# Reading a minibinder interface on DJ-1 homolog F

The target is the PfpI endopeptidase domain of DJ-1 protein homolog F from Arabidopsis thaliana. Its site combines a largely nonpolar helical surface with neighbouring strands, and a 94-residue minibinder meets it through helix 4, helix 5 and the loop between them.

Target sequence: TSLLFLIGDCVEDYSINVPFKAFQALGCKVDAVTPTKKRGEKCATIVHDLEDGRQLPTEKFGHNFYVTVAWDDVSVDDYDCIVVPGGRSPELLVMNPKAVELVRKFVEKGKFVAAIGMGNWLLAATGALKKKRCASSYGTKVAVKVAGGEIVESERCVTDDKLVTAASTSDLPAFLYALSTALG

Starting binder: SKKQLKAVIDFFELLEQSDEYDEADKLFKKKKYDKGMDIAYKFKDKMGGKSKILDNLLNLLSEDLRYDEEGGVDYDVFSMFREFKEVFKYLLNN

Modelled complex:
Amino acid sequence: TSLLFLIGDCVEDYSINVPFKAFQALGCKVDAVTPTKKRGEKCATIVHDLEDGRQLPTEKFGHNFYVTVAWDDVSVDDYDCIVVPGGRSPELLVMNPKAVELVRKFVEKGKFVAAIGMGNWLLAATGALKKKRCASSYGTKVAVKVAGGEIVESERCVTDDKLVTAASTSDLPAFLYALSTALG
Amino acid sequence: SKKQLKAVIDFFELLEQSDEYDEADKLFKKKKYDKGMDIAYKFKDKMGGKSKILDNLLNLLSEDLRYDEEGGVDYDVFSMFREFKEVFKYLLNN
Repeated sequence: TSLLFLIGDCVEDYSINVPFKAFQALGCKVDAVTPTKKRGEKCATIVHDLEDGRQLPTEKFGHNFYVTVAWDDVSVDDYDCIVVPGGRSPELLVMNPKAVELVRKFVEKGKFVAAIGMGNWLLAATGALKKKRCASSYGTKVAVKVAGGEIVESERCVTDDKLVTAASTSDLPAFLYALSTALG
Repeated sequence: SKKQLKAVIDFFELLEQSDEYDEADKLFKKKKYDKGMDIAYKFKDKMGGKSKILDNLLNLLSEDLRYDEEGGVDYDVFSMFREFKEVFKYLLNN
């Protein structure tokens, strides 16, 4: 089983590190890629901090995360799943046509596509959520609906065929379970 | 295997409850990651159980932390450990 994480600067620290390392520890092939960096180059990470009484989180820097494969070396056929973590990196990635097209190629090839937190915004922008049942974070609901996704309000993590979505980093256990089950 | 998943869960749970926790956490917060991880490895050896999943995970975390000398201002290593505990706990129980 092999997974490709699509990241950029300011990717959410837990949503990249936890699933990446958990699947590696379980023996999966796991890679991380971004359009503009070479193997071994770093992306800064962030941690969302939602204090009681606030309507939106702030961000603090996490630690670095290193790209493991060069963009030009990526082949969709080498992976079973593309995963889009949360944070601010989806804002960057959605503006890059290569990133959007890569996600679309995974969809077209019948591969699993997954996102957590703000990663769902990138999926919405790609069209991958159209007519799909989805989880959604507080920050992605409008985008998911505009993209034609059906938000399952009672579920924090939703699997619809080859699409796995989770609302936030607090849903990482369910998200990894859903991916493990789907890919397993 | 479920046995290996349980070993991961038990390790993180027992380490956080242990006498070693305060020293390891203090070292991690001072960004002395190699010394903090030495405590974690010694604790694993004291427990005696064998799990390739746990071994792989600790090696990945140790390698990651060793190269993050410029690290983020508020990186909390035990918070990350707790996330891995919850993930593997969820996998075991479902």

Every structure and binding outcome here is computed, not measured. Each mutant is built on and compared with the reference, meaning the best design so far. Mutations always belong to the binder.

## The helical surface and its borders

Problem: Binder L61 rests on target K21, E86 grazes target P173, and V87 meets target P173 and L176. Good or bad for binding: L61Q+E86Y+V87F?

Solution: Very bad, by prediction. Q61 hardly reaches target K21, Y86 lies on target P173, and F87 contacts target A22, L26, L176, Y177 and S180. The larger rings may unsettle neighbouring packing, though no single mutation can be blamed.

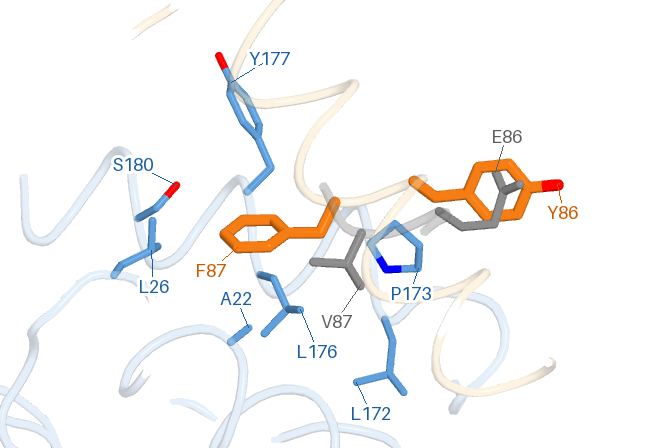
V87F and E86Y near target L26, P173 and L176, with old side chains gray, new ones orange and target residues blue. Throughout, dashed lines are the polar contacts of just the one model drawn; only those that persist from model to model count as bonds in the text.

Problem: Binder L60 covers target K21, Q24 and A25, D68 meets target H63, V73 brushes target F61 and G62, and F84 covers target V18, K21 and A22. Would dropping L60M+D68N+V73W+F84V mean missing a better binder?

Solution: No, predicted binding declines. M60 keeps its partners and N68 adds a hydrogen bond to the target N64 backbone, but W73 has no lasting contact and V84 loses target K21. Shrinking the central ring is one plausible cost.

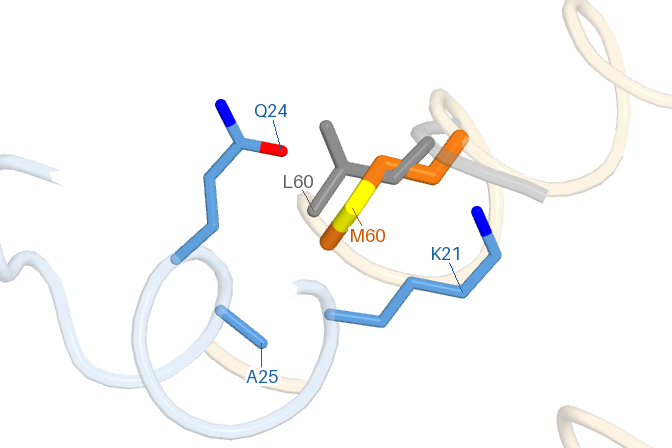
L60M beside target K21, Q24 and A25.

Problem: Binder V73 skims target F61 and G62, while M80 lies against target Y14 and N17. Should V73R+M80I be a priority to make?

Solution: No, modelled binding falls. R73 stays peripheral, and I80 trades target Y14 for V18. Branched isoleucine may fit this surface less well than flexible methionine.

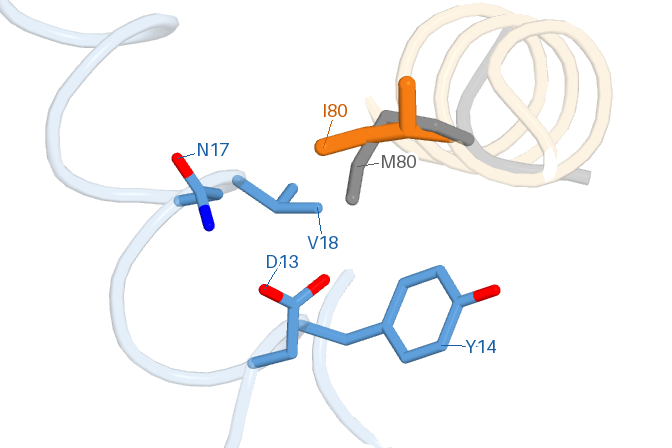
M80I beside target Y14, N17 and V18.

Problem: At the end of helix 4, binder D68 meets target H63 and G71 grazes target G62. How would a binder carrying D68Q+G71E fare?

Solution: It is predicted to do better and becomes the reference. Q68 keeps target H63 and hydrogen-bonds to the target N64 backbone, while E71 forms a salt bridge with target K42. Longer polar side chains probably reach the strands more easily.

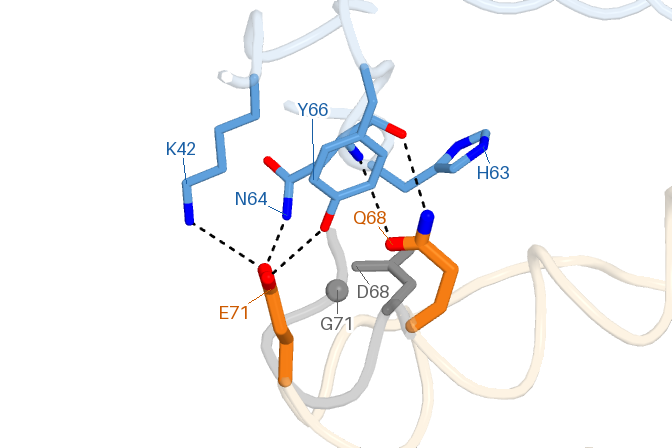
D68Q and G71E with target K42, H63, N64 and Y66.

## Helix 5 and its surroundings

Problem: Binder L5, in helix 1, just reaches target L26, and F84 sits on target V18, K21 and A22. Good or bad for binding: L5V+F84R?

Solution: Bad, with a large predicted loss. The binder cannot be placed reliably, so its new contacts are unknown. Arginine would plausibly be unwelcome on a nonpolar patch beside a lysine.

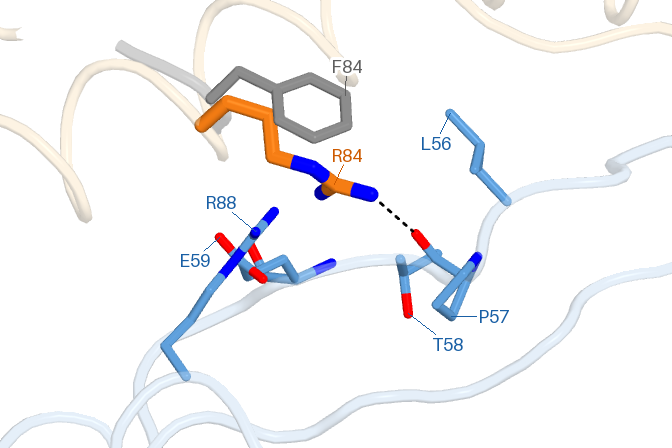
F84R with target L56, P57, E59 and R88, the old binder laid onto the new pose.

Problem: Binder D64 forms a salt bridge with target K21, and F84 covers target V18, K21 and A22. Would leaving out D64N+F84D forfeit a better binder?

Solution: No, computed binding drops steeply, again without a trustworthy pose. Removing the charge that pairs with target K21 and putting a carboxylate on nonpolar surface could both contribute.

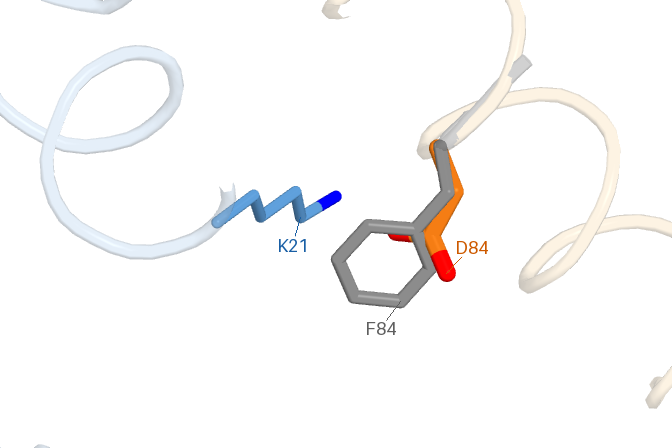
F84D near target K21, the old binder laid onto the new pose.

Problem: Binder Q68 and Y75 touch target H63, with Q68 also bonding to target N64. Binder F84 covers target V18, K21 and A22, and E86 grazes target P173. Does Q68D+Y75P+F84Y+E86K deserve priority?

Solution: No, predicted binding falls. D68 and P75 still touch target H63 and K86 stays marginal, but the bond to target N64 disappears. Y84 bonds to the target N17 backbone and leaves target A22, suggesting that its hydroxyl displaces the ring.

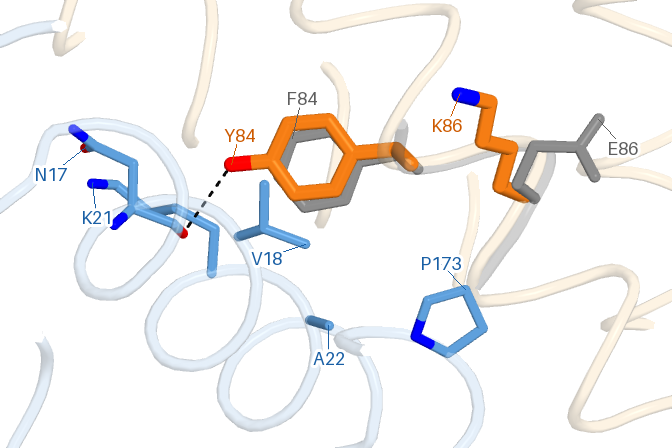
F84Y and E86K with target N17, V18, K21, A22 and P173.

Problem: Binder E83 lies on target Y14 and V18, while terminal N94 touches target Y177 and makes a backbone hydrogen bond with it. How would E83Y+N94V compare with the reference?

Solution: It is expected to be worse. Y83 adds target T169 and L172, but V94 loses the hydrogen bond, as does binder S79 with target Y14. The extra surface may not repay these disturbances.

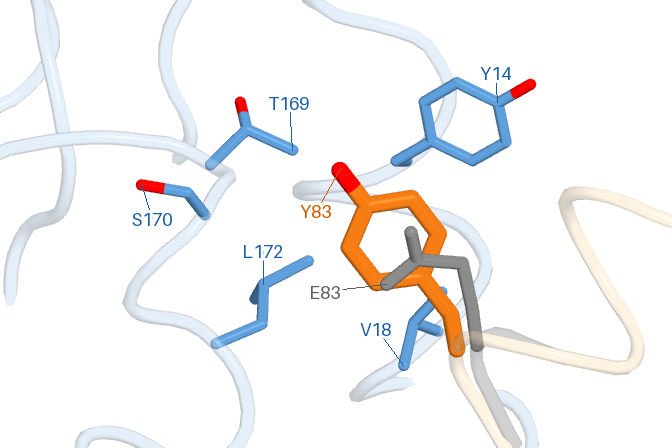
E83Y among target Y14, V18, T169 and L172.

## Helix 4 and the connecting loop

Problem: Binder Y67 rests on target Y66, Y75 meets target H63, and E86 brushes target P173. Good or bad for binding: Y67K+Y75V+E86K?

Solution: Good, by prediction, and all three mutations join the reference. Each new residue keeps its predecessor's partner, so the contacts do not explain the gain.

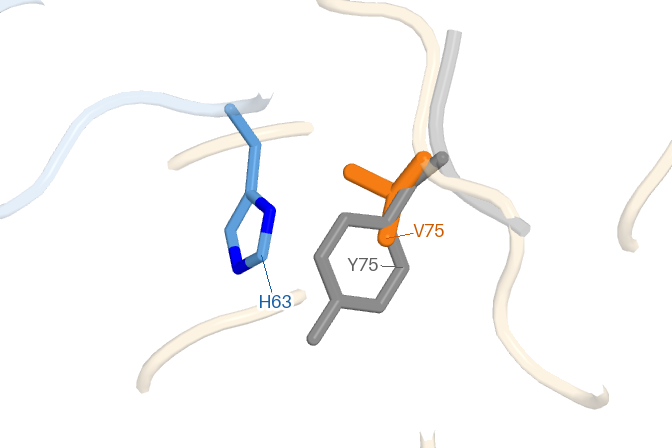
Y75V beside target H63.

Problem: Binder N56 touches target A25 and bonds to its backbone, while Q68 engages target H63 and N64. Would dropping N56R+Q68D mean missing a better binder?

Solution: No, modelled binding is about the same. R56 preserves both interactions with target A25. D68 loses the bond to target N64, and binder E71 loses its salt bridge, so neither link appears essential here.

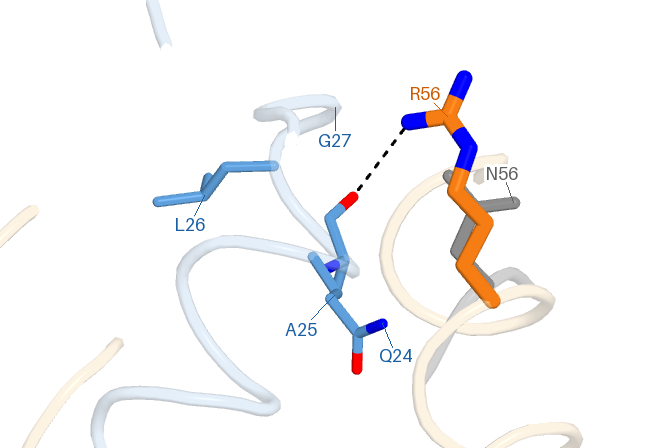
N56R beside target Q24, A25 and L26.

Problem: Binder D74 now grazes target H63, and S79 hydrogen-bonds to target Y14. Should D74K+S79G be prioritized?

Solution: There is no particular reason, as predicted binding is essentially unchanged. K74 remains peripheral and G79 gives up the hydrogen bond, which may be worth little when water can replace it.

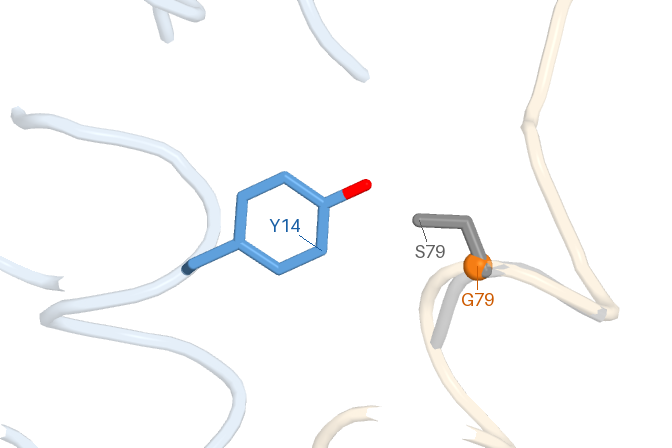
S79G beside target Y14.

Problem: Binder I53 nestles against target A25 and L26, and N56 bonds to the target A25 backbone. How would I53Q+N56W fare?

Solution: Worse than the reference, by prediction. Q53 scarcely reaches its partners, while W56 spreads over target Q24, A25 and G27 without the hydrogen bond. Added bulk seems a poor substitute for close nonpolar packing and a backbone bond.

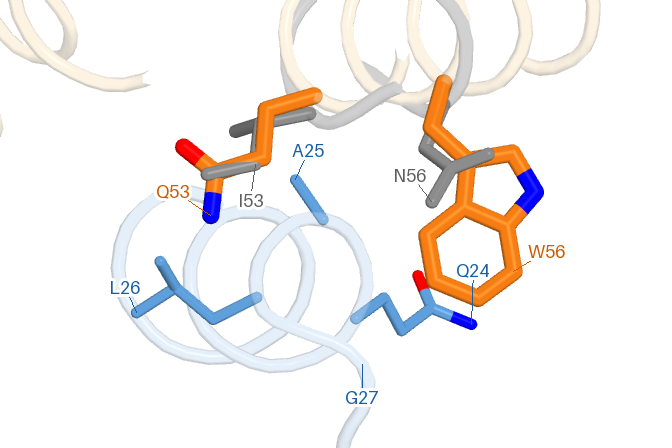
N56W and I53Q with target Q24, A25, L26 and G27.

## Across both binder helices

Problem: Binder L60 spans target K21, Q24 and A25, V75 meets target H63, and L91 meets target Y177. Good or bad for binding: L60Y+V75Y+L91I?

Solution: Bad, according to the prediction. Y75 adds a hydrogen bond to target D13 and I91 keeps target Y177, but Y60 retains only target Q24. Its ring may fit poorly, and the reversal at binder position 75 could also contribute.

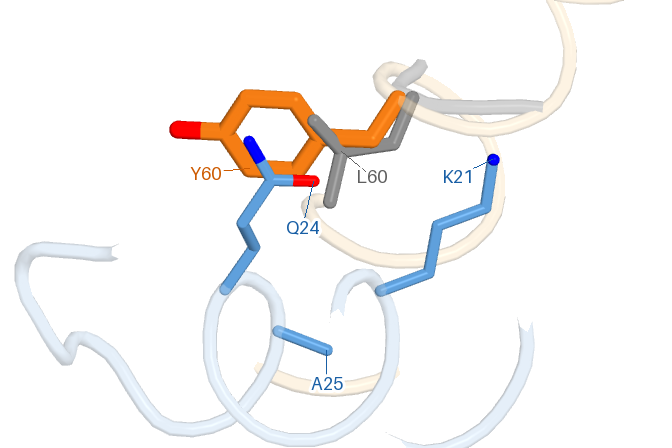
L60Y beside target K21, Q24 and A25.

Problem: Binder E83 leans on target Y14, and F88 on target A22 and L26. Would omitting E83M+F88M forfeit a better binder?

Solution: No, computed binding declines. M83 shifts to target V18, and M88 makes no persistent contact. Losing the ring from a nonpolar patch is a likely cost, although both mutants that replace binder E83 fare worse.

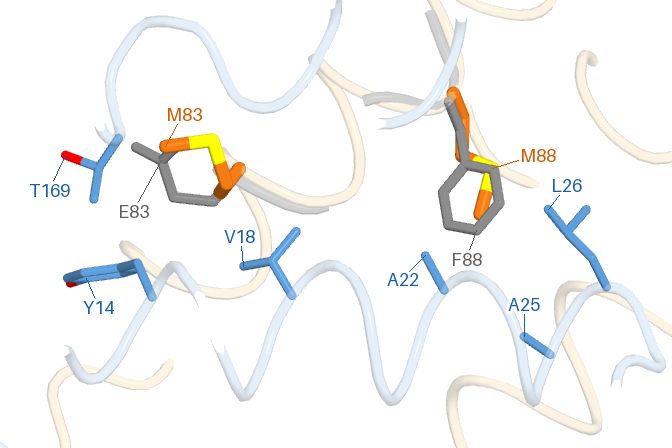
E83M and F88M with target Y14, V18, A22 and L26.

Problem: Binder Q68 engages target H63 and N64, while E71 pairs with target K42 and now hydrogen-bonds to target N64 and Y66. Does Q68N+E71S merit priority?

Solution: Not especially, since predicted binding holds level. Both new residues hydrogen-bond to target N64, which may be enough without the salt bridge.

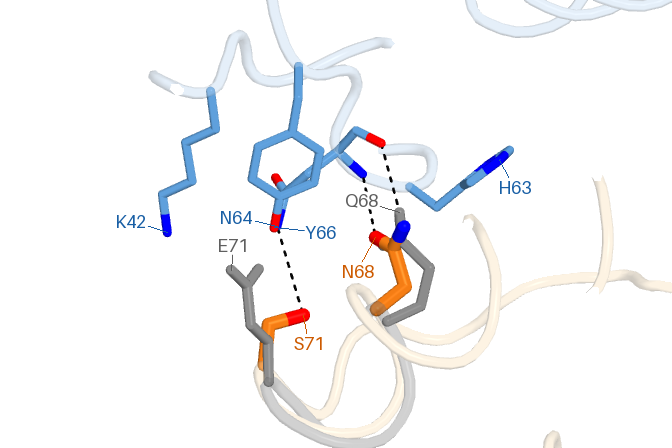
Q68N and E71S with target K42, H63, N64 and Y66.

Problem: Binder I53 touches target A25 and L26, and Q68 engages target H63 and N64. Binder F84 covers target V18, K21 and A22, and Y90 covers target P173, A174 and Y177. How would I53T+Q68D+F84Y+Y90N fare?

Solution: It is expected to trail the reference. T53 loses target L26, D68 loses target N64, and N90 keeps only target P173. Y84 again exchanges target A22 for a bond to the target N17 backbone. Thinner nonpolar packing is a plausible cause.

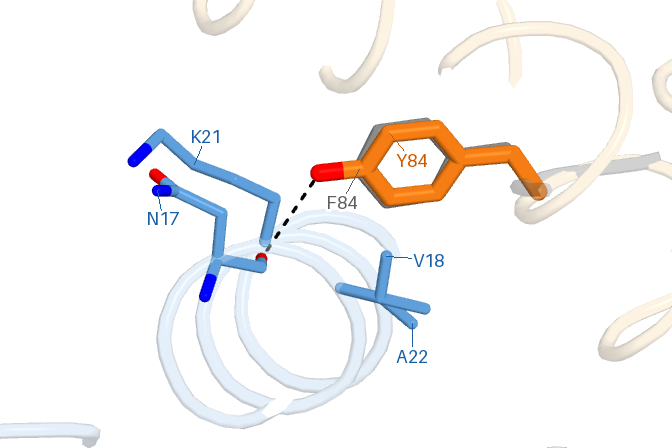
F84Y among target N17, V18, K21 and A22.

Problem: Binder V75 touches target H63, and Y90 lies across target P173, A174 and Y177. Good or bad for binding: V75F+Y90N?

Solution: Neither, by prediction. F75 keeps target H63, while N90 touches target P173 and bonds to its backbone, perhaps offsetting the lost ring. This suggests that Y90N alone does not explain the previous loss.

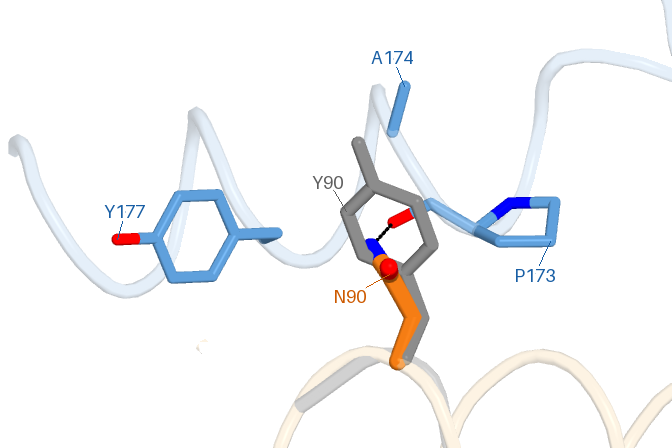
Y90N beside target P173, A174 and Y177.

Problem: Binder G49, in a loop, has no stable contact, L61 rests on target K21, D74 grazes target H63, and S79 bonds to target Y14. Would dropping G49L+L61E+D74K+S79G mean missing a better binder?

Solution: Yes, predicted binding improves slightly, making this the reference. E61 forms a salt bridge with target K21, while L49, K74 and G79 make little or no contact. Since D74K+S79G is neutral alone, the new charge pair is the likeliest explanation, though G49L cannot be excluded.

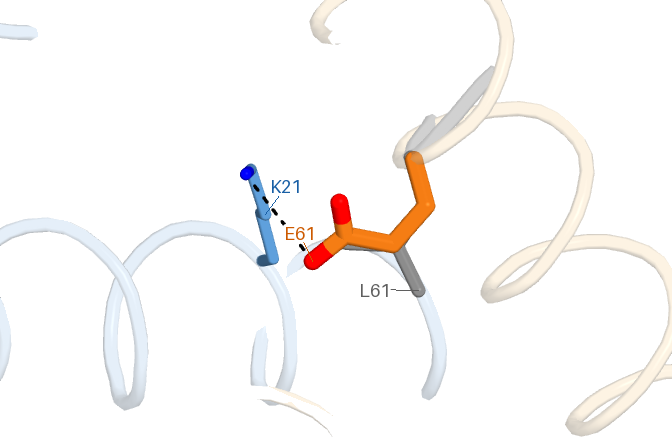
L61E beside target K21.

Problem: Binder L57 meets target K21 and A25, F84 meets target V18 and K21, and Y90 covers target P173, A174 and Y177. Should L57V+F84V+Y90T be prioritized?

Solution: No, modelled binding slips slightly. V57 only grazes target A25, V84 has no lasting contact, and T90 keeps just target P173. Shorter side chains probably leave gaps, but the contacts do not explain why the cost is so small.

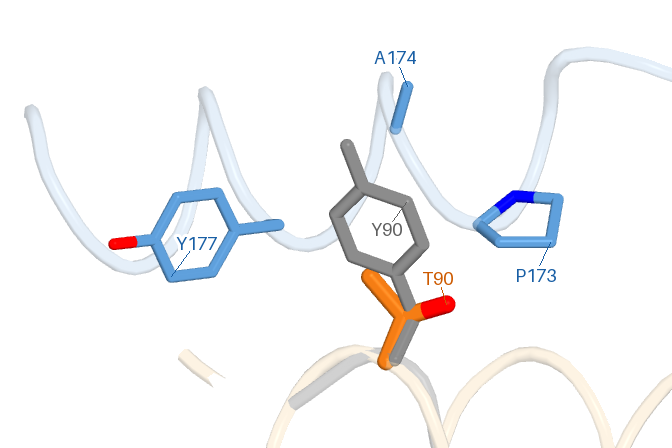
Y90T beside target P173, A174 and Y177.

## The whole interface

The best design carries G49L+L61E+Y67K+D68Q+G71E+D74K+Y75V+S79G+E86K. It is predicted to bind far better than the start, with a confidently modelled interface.

Final binder: SKKQLKAVIDFFELLEQSDEYDEADKLFKKKKYDKGMDIAYKFKDKMGLKSKILDNLLNLESEDLRKQEEEGVKVDVFGMFREFKKVFKYLLNN

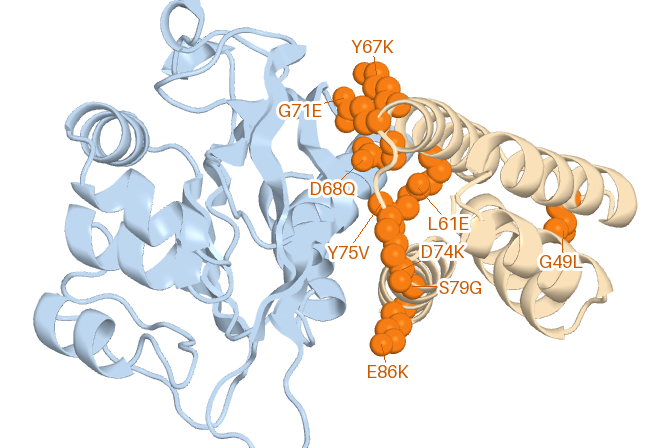
The final complex, with the target pale blue, the binder pale orange and side chains that differ from the start as orange spheres.

The predictions favor a nonpolar core. Binder I53, L57 and L60 gather around target A25, while binder M80, F84 and F88 follow the target helix from Y14 to L26. Binder V87, Y90 and L91 cover the patch around target P173 and Y177.

Around that core they favor acidic binder residues at 61 and 64 facing target K21, a hydrogen-bond donor at 56, and polar residues at 68 and 71 within reach of target N64. Keeping binder E83 looks prudent, whereas positions 74 and 79 tolerate change.

They disfavor charge at binder position 84 most clearly, along with the combination that enlarges 86 and 87. Mutants with tyrosine at 60 or 84, polar residues at 53, or no ring at 88 also lose ground. Because these mutations come in groups, each single-position preference remains an inference.